Q: What chemical problem does this site on 4-carboxymuconolactone decarboxylase, from Pseudomonadota, pose for an antibody Fv?

A: The surface is mostly helical and mixes charged and amide side chains with nonpolar ones. A binder has to cover the greasy patches while replacing the water that polar groups give up. All structures and binding effects here are computed, not measured.

Q: These are the sequences.

Target: MSDKVNPVDQAIADALRVYDVVPQFSRLRQDVLMGDVWQQPELSPRVRSMVTCTVLAVLGKIEDLGAHLRKAEENGVTVEELRGMIVQIAFYAGWPTGLGFARAALPFLEKDAAQN

Starting design: VH: DVQLQESGPSLVKPSQTLSLTCSVTGDVRLIYAVSWIRKFPGNRLEYMGYVNLRGLAKYNPSLKSRISITRDTSKNQYYLDLNSVTTEDTATYYCANFSLEYWGQGTLVTVSA VL: DIVLTQSPATLSVTPGNSVSLSCRASQSVYLDLHWYQQKSHESPRLLIKYISLRASGIPSRFSGSGSGTDFTLSINSVETEDFGMYFCQQSYNFPATFGGGTKLEIK

Predicted starting complex, target first:
């Protein structure tokens, strides 16, 4: 195992190992999670991303949160909405949880600040 | 494992509806959804859409309202209807599972007068 | 839609040599990048799923690598049965999209 592995890169590598040895897990992810749950009309993809990011933050799944913040941006979650979510999460789930979400969101928050 | 096979006409006139059937046999439990894909002359592949076991259908916006994908669970058959075809719809049409791991053999559909 | 750009469009190689095919995505596709082979008059065959996982029955001379937006399919010691078209495909966002393909041909 290499010495210095980015935690996000390690989470991806571990997910691939899981999909290799538990192929039903990847099939359900594609067919059900991505192809059904994410496609249902009750919540827009934007709102689903806000919910998913919040759950991951509260559960401390920071490696997965980074990927879903990228997906949230693609789905139309704005930087102002991310700022509001940070504060909301901090007051309902605790300050360290809100700060953990904020740290994962820094690449998006700082990119926006540099462009404005 | 699972087998998919496309069937339908090989020649369709402009402005008509192209209708194809995908028949699924074998271990049908591996099929949560059936996708339709087409390959144009010149080797460009286009994902057209899918329908899943719950009846959810999603379509590539590039096809707008021309496309319908439906299923008959009692026959393990899935249907593609493409309305108002033009010569630009000439392609080889494939059905596959959602993750695009299992493919039918493909059927060439030519749209010409 | 996520655009996948493959290069080169055509790659001529002598059997026994090794090659690499490139796929670049217009945005991150996470781990949801796959590779297909299609020979004349055949349907596409899944080679590599999720960046680097060989599909069942695929020879070990095929390997995939990359991350984010830049992906590579490598074929060690190309064999005569490997000539044909190669496509990358993303399943990160609906609709799924394919690259324009790389034709691998005998030199």
């Amino acid at each position: 195992m290499s010495d210095k592995v980015n935690p996000v890169d390690q989470a991806i590598a571990d997910a691939l190992r899981v999909y290799d040895v538990v192929p039903q897990f990847s099939r359900l992810r594609q067919d059900v999670l991505m192809g059904d749950v994410w496609q249902q009309p009750e919540l827009s993809p934007r709102v689903r991303s806000m919910v998913t990011c919040t759950v991951l933050a509260v559960l401390g799944k920071i490696e997965d949160l980074g990927a879903h913040l990228r997906k949230a941006e693609e789905n139309g979650v704005t930087v102002e909405e991310l700022r509001g979510m940070i504060v909301q999460i901090a007051f309902y789930a605790g300050w360290p949880t809100g700060l953990g979400f904020a740290r994962a969101a820094l690449p998006f928050l700082e990119k926006d600040a540099a462009q404005n | 494992d699972v087998q998919l096979q496309e069937s339908g006409p090989s020649l369709v006139k402009p402005s008509q509806t192209l209708s194809l059937t995908c028949s699924v046999t074998g271990d049908v439990r591996l099929i949560y959804a059936v996708s339709w894909i087409r390959k144009f002359p010149g080797n460009r592949l286009e994902y057209m859409g899918y329908v899943n076991l719950r009846g959810l259908a999603k379509y590539n916006p590039s096809l707008k309202s021309r496309i319908s994908i439906t299923r008959d669970t009692s026959k393990n058959q899935y249907y593609l209807d493409l309305n108002s075809v033009t010569t630009e719809d000439t392609a080889t049409y494939y059905c596959a599972n959602f993750s695009l791991e299992y493919w039918g053999q493909g059927t060439l559909v030519t749209v010409s007068a | 839609d996520i655009v996948l750009t493959q290069s080169p469009a055509t790659l001529s190689v002598t059997p026994g040599n090794s090659v690499s095919l490139s796929c670049r995505a217009s945005q991150s596709v996470y781990l949801d990048l796959h590779w297909y082979q299609q020979k004349s008059h055949e349907s596409p065959r899944l080679l590599i799923k999720y960046i680097s996982l060989r599909a069942s029955g695929i020879p070990s001379r095929f390997s995939g690598s990359g991350s984010g937006t830049d992906f590579t399919l490598s074929i060690n010691s190309v064999e005569t049965e490997d000539f044909g078209m190669y496509f990358c495909q993303q399943s990160y966002n609906f609709p799924a999209t394919f690259g324009g393909g790389t034709k691998l041909e005998i030199k």

How are residues identified?

A: Numbering is sequential along each chain. Binder residues are marked heavy-chain or light-chain, and unmarked ones belong to the target. Each round is compared with the running best, initially the starting design.

Q: What happens on changing light-chain tyrosine 30 to alanine?

A: The design ranks lower. The ring lies against the target's Ile12 and Ala67, whereas alanine makes no lasting contact, and light-chain Leu31 also loses Tyr19. A methyl group is probably too small to cover this nonpolar patch.

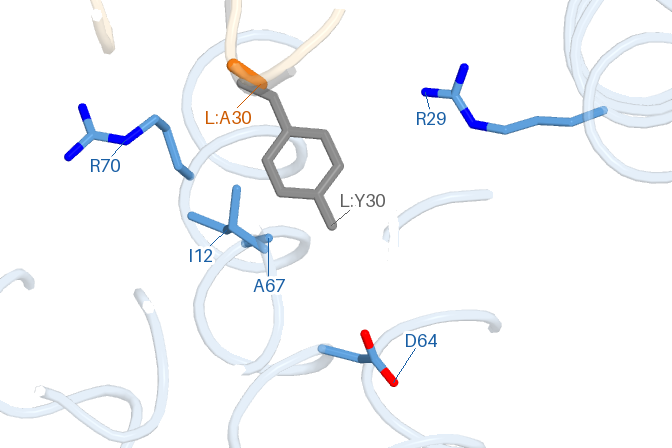
Light-chain tyrosine 30 to alanine, with the old side chain gray, the new one orange, and target residues including Ile12 and Ala67 blue. Throughout, dashed lines are the polar contacts of just the one model drawn; the description keeps to bonds found in a majority of the models.

Q: What about light-chain aspartate 32 to asparagine with light-chain tyrosine 92 to histidine?

A: The pair is expected to reduce affinity sharply. The aspartate forms a salt bridge with Arg29 and a hydrogen bond to Gln30, while the tyrosine rests on Lys71 and Glu74. The variant has no reliable predicted placement, so its contacts are unknown.

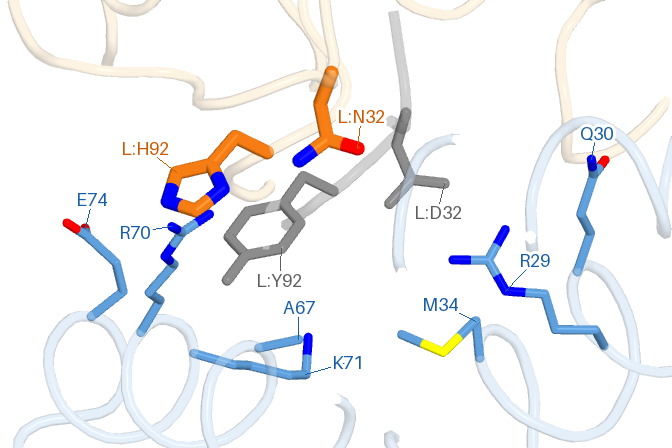
Light-chain aspartate 32 to asparagine and tyrosine 92 to histidine, near target Arg29, Gln30 and Lys71.

Q: And light-chain aspartate 32 to asparagine alone?

A: This also ranks far lower, again without a dependable binding position. Asparagine keeps roughly the same shape but has no charge, which suggests that the pairing with Arg29 anchors the complex.

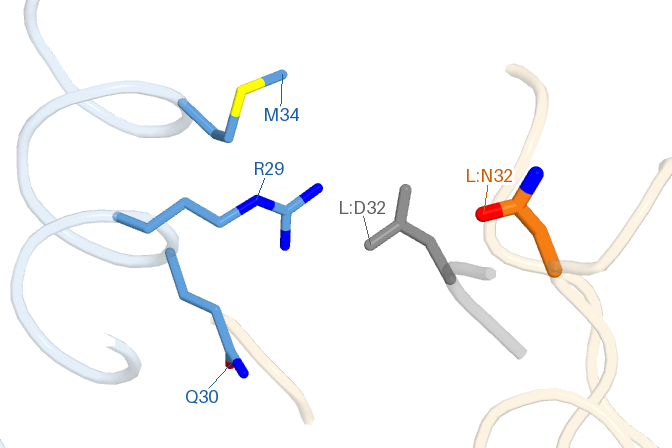
Light-chain aspartate 32 to asparagine, beside target Arg29 and Gln30.

Q: How do heavy-chain leucine 56 to arginine, heavy-chain lysine 58 to arginine and light-chain leucine 53 to serine fare?

A: They are expected to hurt badly. Both original heavy-chain residues touch Gln39, and light-chain Leu53 covers Leu16, Tyr19 and Asp20. Serine may leave that patch bare, but the variant cannot be placed with confidence and no substitution can be singled out.

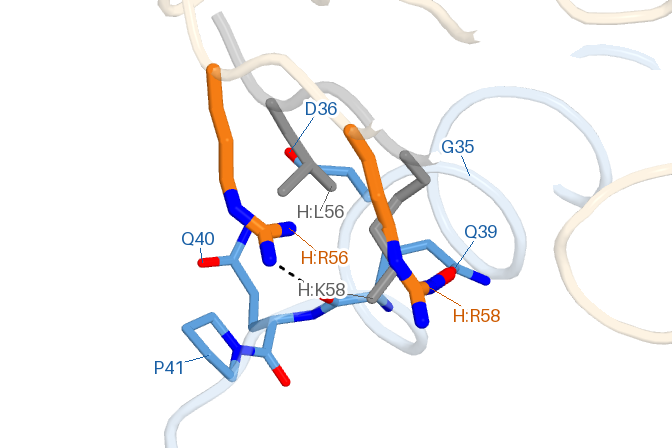
Heavy-chain leucine 56 and lysine 58 to arginine, near target Gln39 and Gln40.

Q: What does light-chain tyrosine 92 to tryptophan do?

A: It ranks higher and becomes the running best. The backbone hydrogen bond to Lys71 stays, and the side chain trades Glu74 for Met34, Ala67 and His68 while still touching Lys71. The broader ring probably fills this partly nonpolar surface better. Light-chain Tyr30 also gains a hydrogen bond to Asp64.

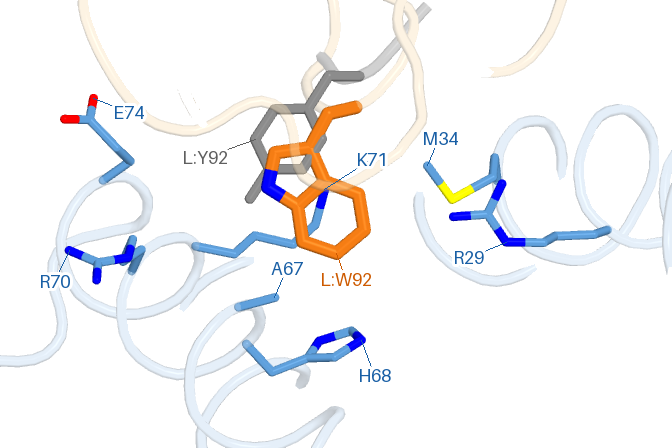
Light-chain tyrosine 92 to tryptophan, among target Met34, Ala67, His68 and Lys71.

Q: What about light-chain tyrosine 50 to arginine, leucine 53 to arginine and serine 91 to aspartate?

A: The result ranks far lower, with no trustworthy arrangement of the complex. The tyrosine contacts Tyr19, Ser26 and Gln30, the leucine covers Leu16, Tyr19 and Asp20, and the serine only grazes Gln30 and Met34. Arginines may suit the nonpolar patch poorly, though their effect is not isolated.

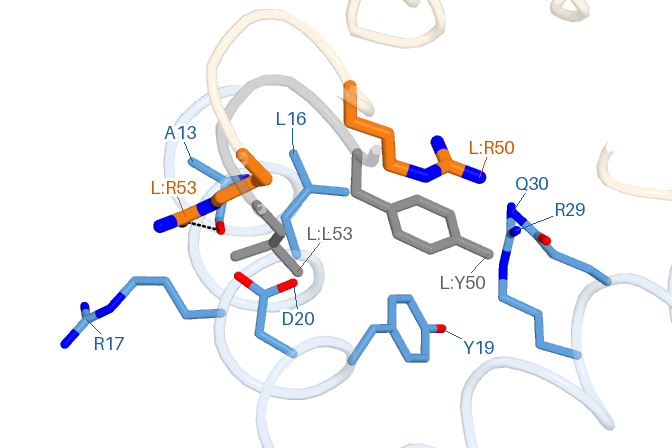
Light-chain tyrosine 50 and leucine 53 to arginine, near target Leu16, Tyr19 and Gln30.

Q: And heavy-chain glycine 55 to aspartate with light-chain tyrosine 50 to phenylalanine?

A: These are expected to enhance affinity, and both are kept. The ring gives up its hydrogen bond to Gln30 and lies against Leu16, Ser26 and Gln30. Light-chain Asp32 loses its bond to Gln30 too, so neither bond seems essential. Heavy-chain position 55 has no persistent contact before or after, and the credit cannot be divided.

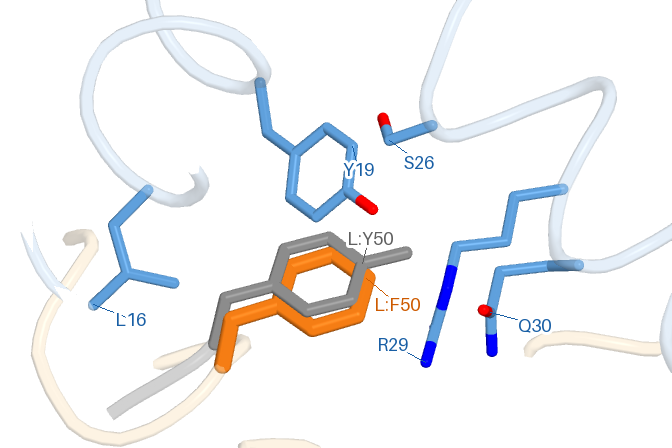
Light-chain tyrosine 50 to phenylalanine, near target Leu16, Ser26 and Gln30.

Q: How does heavy-chain tyrosine 50 to serine compare?

A: It is expected to hurt. Tyrosine sits against Gly35 and hydrogen-bonds to its backbone, which serine is apparently too short to reach. Heavy-chain Asn52 also loses its bond to Asp36.

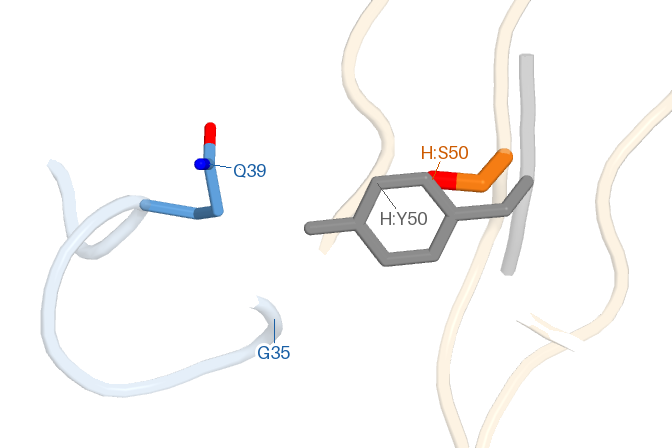
Heavy-chain tyrosine 50 to serine, facing target Gly35 and Gln39.

Q: What follows from heavy-chain tyrosine 32 to lysine with light-chain glutamine 27 to glycine?

A: The design ranks higher, so both carry forward. Lysine touches Asp31 as tyrosine does, and glycine gives up the glutamine's hydrogen bond to Glu74. A positive charge near Asp31 could be favorable, but no salt bridge appears, and the contacts do not explain the gain.

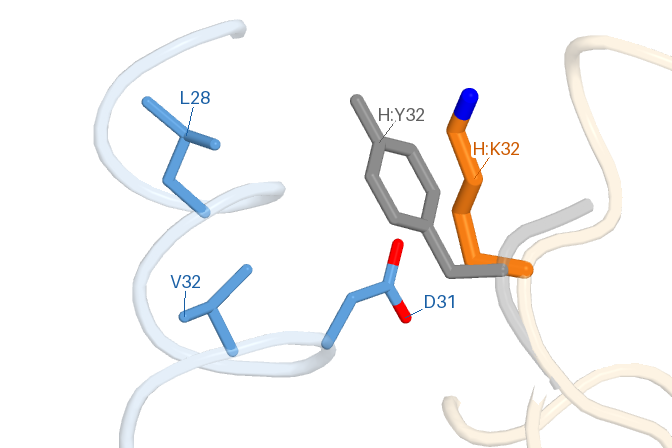
Heavy-chain tyrosine 32 to lysine, beside target Asp31.

Q: What about heavy-chain phenylalanine 98 to tyrosine, light-chain tyrosine 30 to phenylalanine and light-chain leucine 53 to alanine?

A: Together they are expected to reduce affinity. Heavy-chain Tyr98 keeps Gln30 and Gly35 but loses Met34. Light-chain Phe30 still covers Ile12 and Ala67 but has no hydroxyl for Asp64, and light-chain Ala53 no longer reaches Leu16, Tyr19 or Asp20. Any of these losses could contribute.

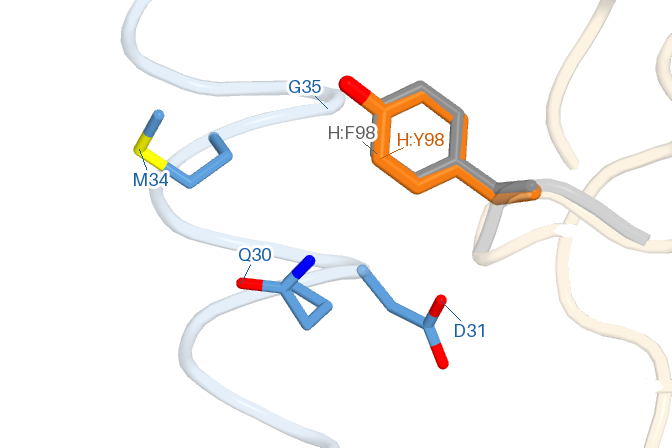
Heavy-chain phenylalanine 98 to tyrosine, near target Gln30, Met34 and Gly35.

Q: And heavy-chain serine 99 to proline with light-chain phenylalanine 50 to leucine?

A: That version ranks lower. Proline only brushes Gln30, where serine rests, and leucine touches Tyr19 instead of the ring's Ser26 and Gln30. Heavy-chain Phe98 also loses Gln30 and Met34, so looser packing around Gln30 is a plausible cause.

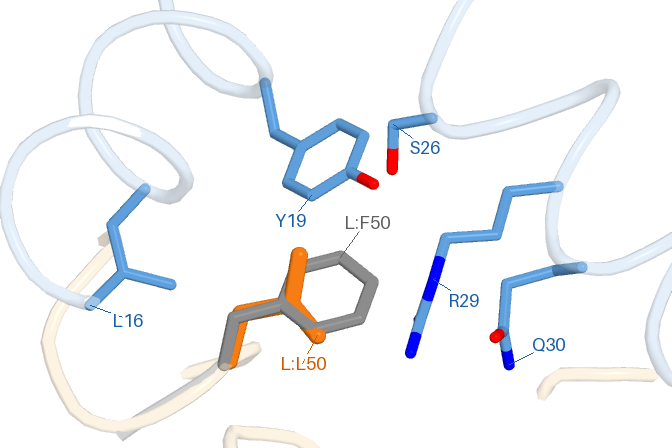
Light-chain phenylalanine 50 to leucine, near target Tyr19, Ser26 and Gln30.

Q: How do heavy-chain lysine 58 to serine, light-chain isoleucine 51 to leucine and light-chain serine 91 to aspartate fare?

A: They are expected to help, and all three join the running best. The new serine hydrogen-bonds to Gln39, which lysine merely touches. Leucine settles against Leu16, and aspartate hydrogen-bonds to Gln30, both replacing glancing contacts. Heavy-chain Asn52 switches from Asp36 to the Gly35 backbone. No substitution earns sole credit, but this aspartate is evidently tolerated here, despite its earlier showing alongside arginines.

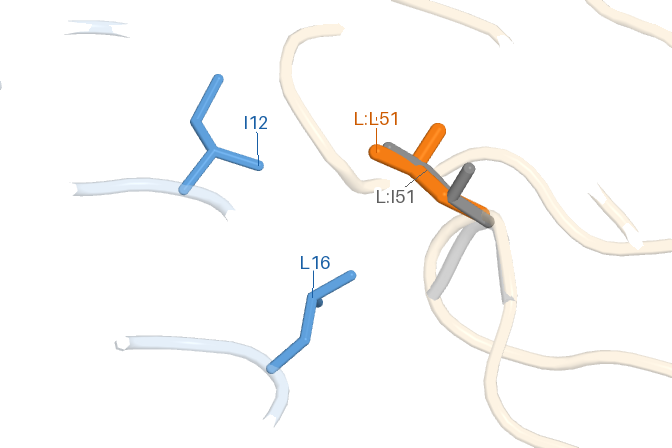
Light-chain isoleucine 51 to leucine, beside target Ile12 and Leu16.

Q: What about heavy-chain arginine 54 to glycine and serine 58 to phenylalanine?

A: The pair ranks far lower. Glycine removes the salt bridge to Asp36, and phenylalanine leans on Gln39 without serine's hydrogen bond. Neighboring contacts with Gly35, Asp36 and Gln39 go too, suggesting that this polar region needs polar partners.

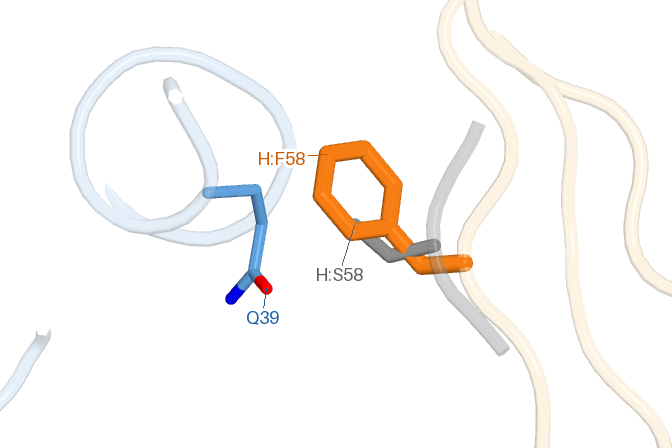
Heavy-chain serine 58 to phenylalanine, beside target Gln39.

Q: And heavy-chain arginine 54 to threonine with heavy-chain leucine 56 to arginine?

A: Those are expected to reduce affinity. Threonine scarcely reaches Asp36, so the salt bridge is lost. The new arginine bonds to the Gln39 backbone and touches Pro41, replacing leucine's packing on Asp36, Gln39 and Gln40. A positive charge at this nearby position apparently does not compensate.

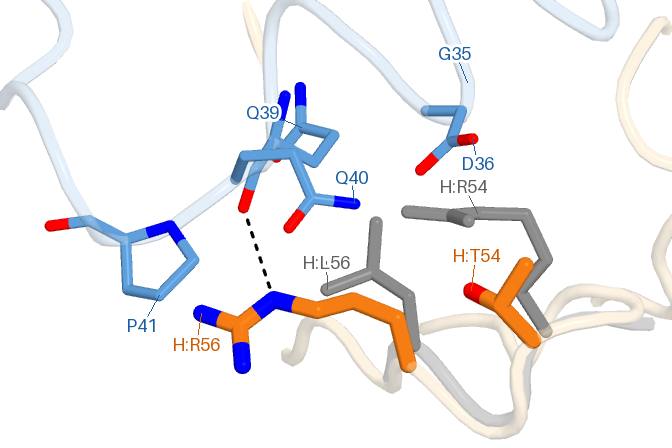
Heavy-chain arginine 54 to threonine and leucine 56 to arginine, near target Asp36, Gln39 and Pro41.

Q: What comes of heavy-chain leucine 56 to tyrosine, serine 58 to proline and phenylalanine 98 to tryptophan?

A: They are expected to hurt greatly. Tyrosine contacts Gln40 and Pro41, leaving Asp36 and Gln39, and proline loses serine's hydrogen bond to Gln39. Tryptophan keeps phenylalanine's contacts and adds a bond to the Gln30 backbone. The cost may therefore lie around Gln39, though the effects are not separated.

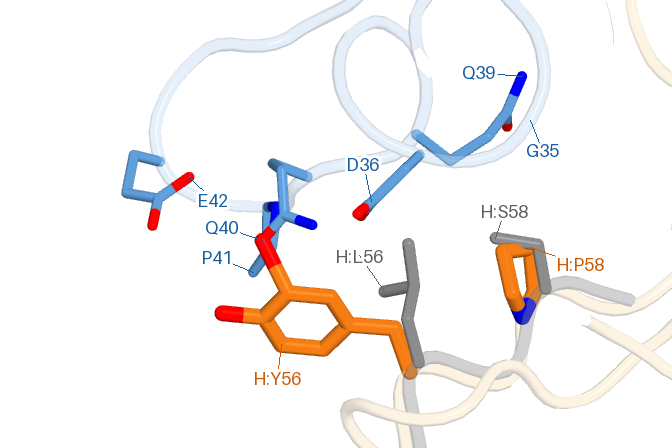
Heavy-chain leucine 56 to tyrosine and serine 58 to proline, near target Gln39, Gln40 and Pro41.

Q: What about heavy-chain serine 58 to lysine with light-chain tryptophan 92 to tyrosine?

A: Restoring these starting residues ranks lower. Lysine touches Gln39 without a hydrogen bond. Tyrosine holds Lys71 and bonds to the Ala67 backbone but loses Met34 and His68, consistent with the earlier preference for tryptophan.

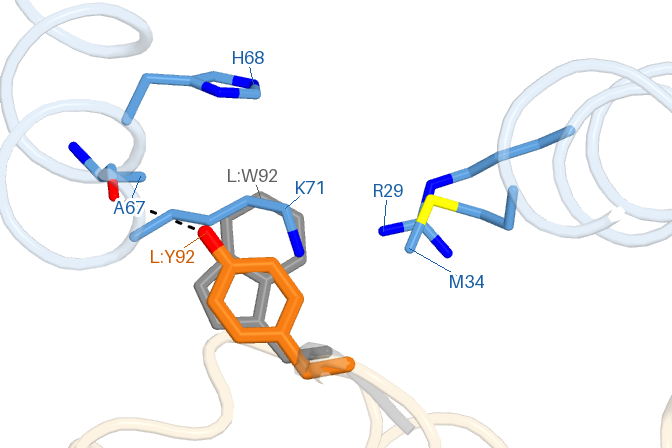
Light-chain tryptophan 92 to tyrosine, among target Met34, Ala67, His68 and Lys71.

Q: Which design is best overall?

A: The one from round twelve, which ranks far higher than the start and has a confidently predicted interface. It carries heavy-chain Lys32, Asp55 and Ser58, and light-chain Gly27, Phe50, Leu51, Asp91 and Trp92.

Final design: VH: DVQLQESGPSLVKPSQTLSLTCSVTGDVRLIKAVSWIRKFPGNRLEYMGYVNLRDLASYNPSLKSRISITRDTSKNQYYLDLNSVTTEDTATYYCANFSLEYWGQGTLVTVSA VL: DIVLTQSPATLSVTPGNSVSLSCRASGSVYLDLHWYQQKSHESPRLLIKFLSLRASGIPSRFSGSGSGTDFTLSINSVETEDFGMYFCQQDWNFPATFGGGTKLEIK

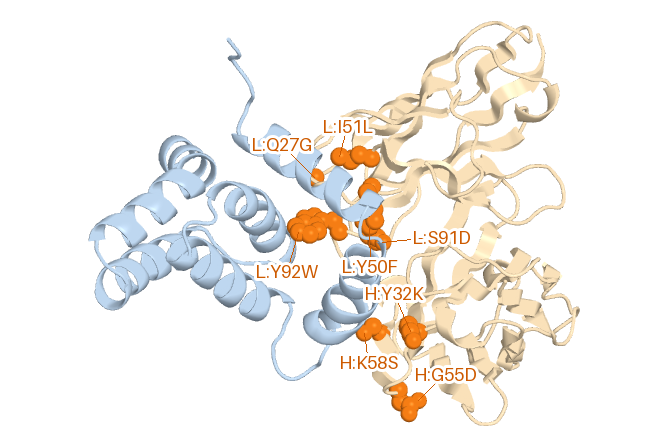
The whole final complex, with the target pale blue, the binder pale orange and side chains that differ from the start as orange spheres.

Q: What does this target want from a binder?

A: The predictions most clearly favor light-chain Asp32 for its charge opposite Arg29, light-chain Trp92 over Met34 and His68, light-chain Tyr30 against Ile12 and Ala67, and heavy-chain Tyr50 reaching the Gly35 backbone.

Evidence from combined substitutions also favors heavy-chain Arg54 opposite Asp36, with heavy-chain Leu56 and a small hydrogen-bonding serine at heavy-chain 58 against Gln39. It supports leucines at light-chain 51 and 53 over Leu16, and phenylalanines at light-chain 50 and heavy-chain 98 around Gln30.

The predictions argue against removing either salt bridge, shrinking the side chains that cover nonpolar patches, or placing bulkier residues around Gln39.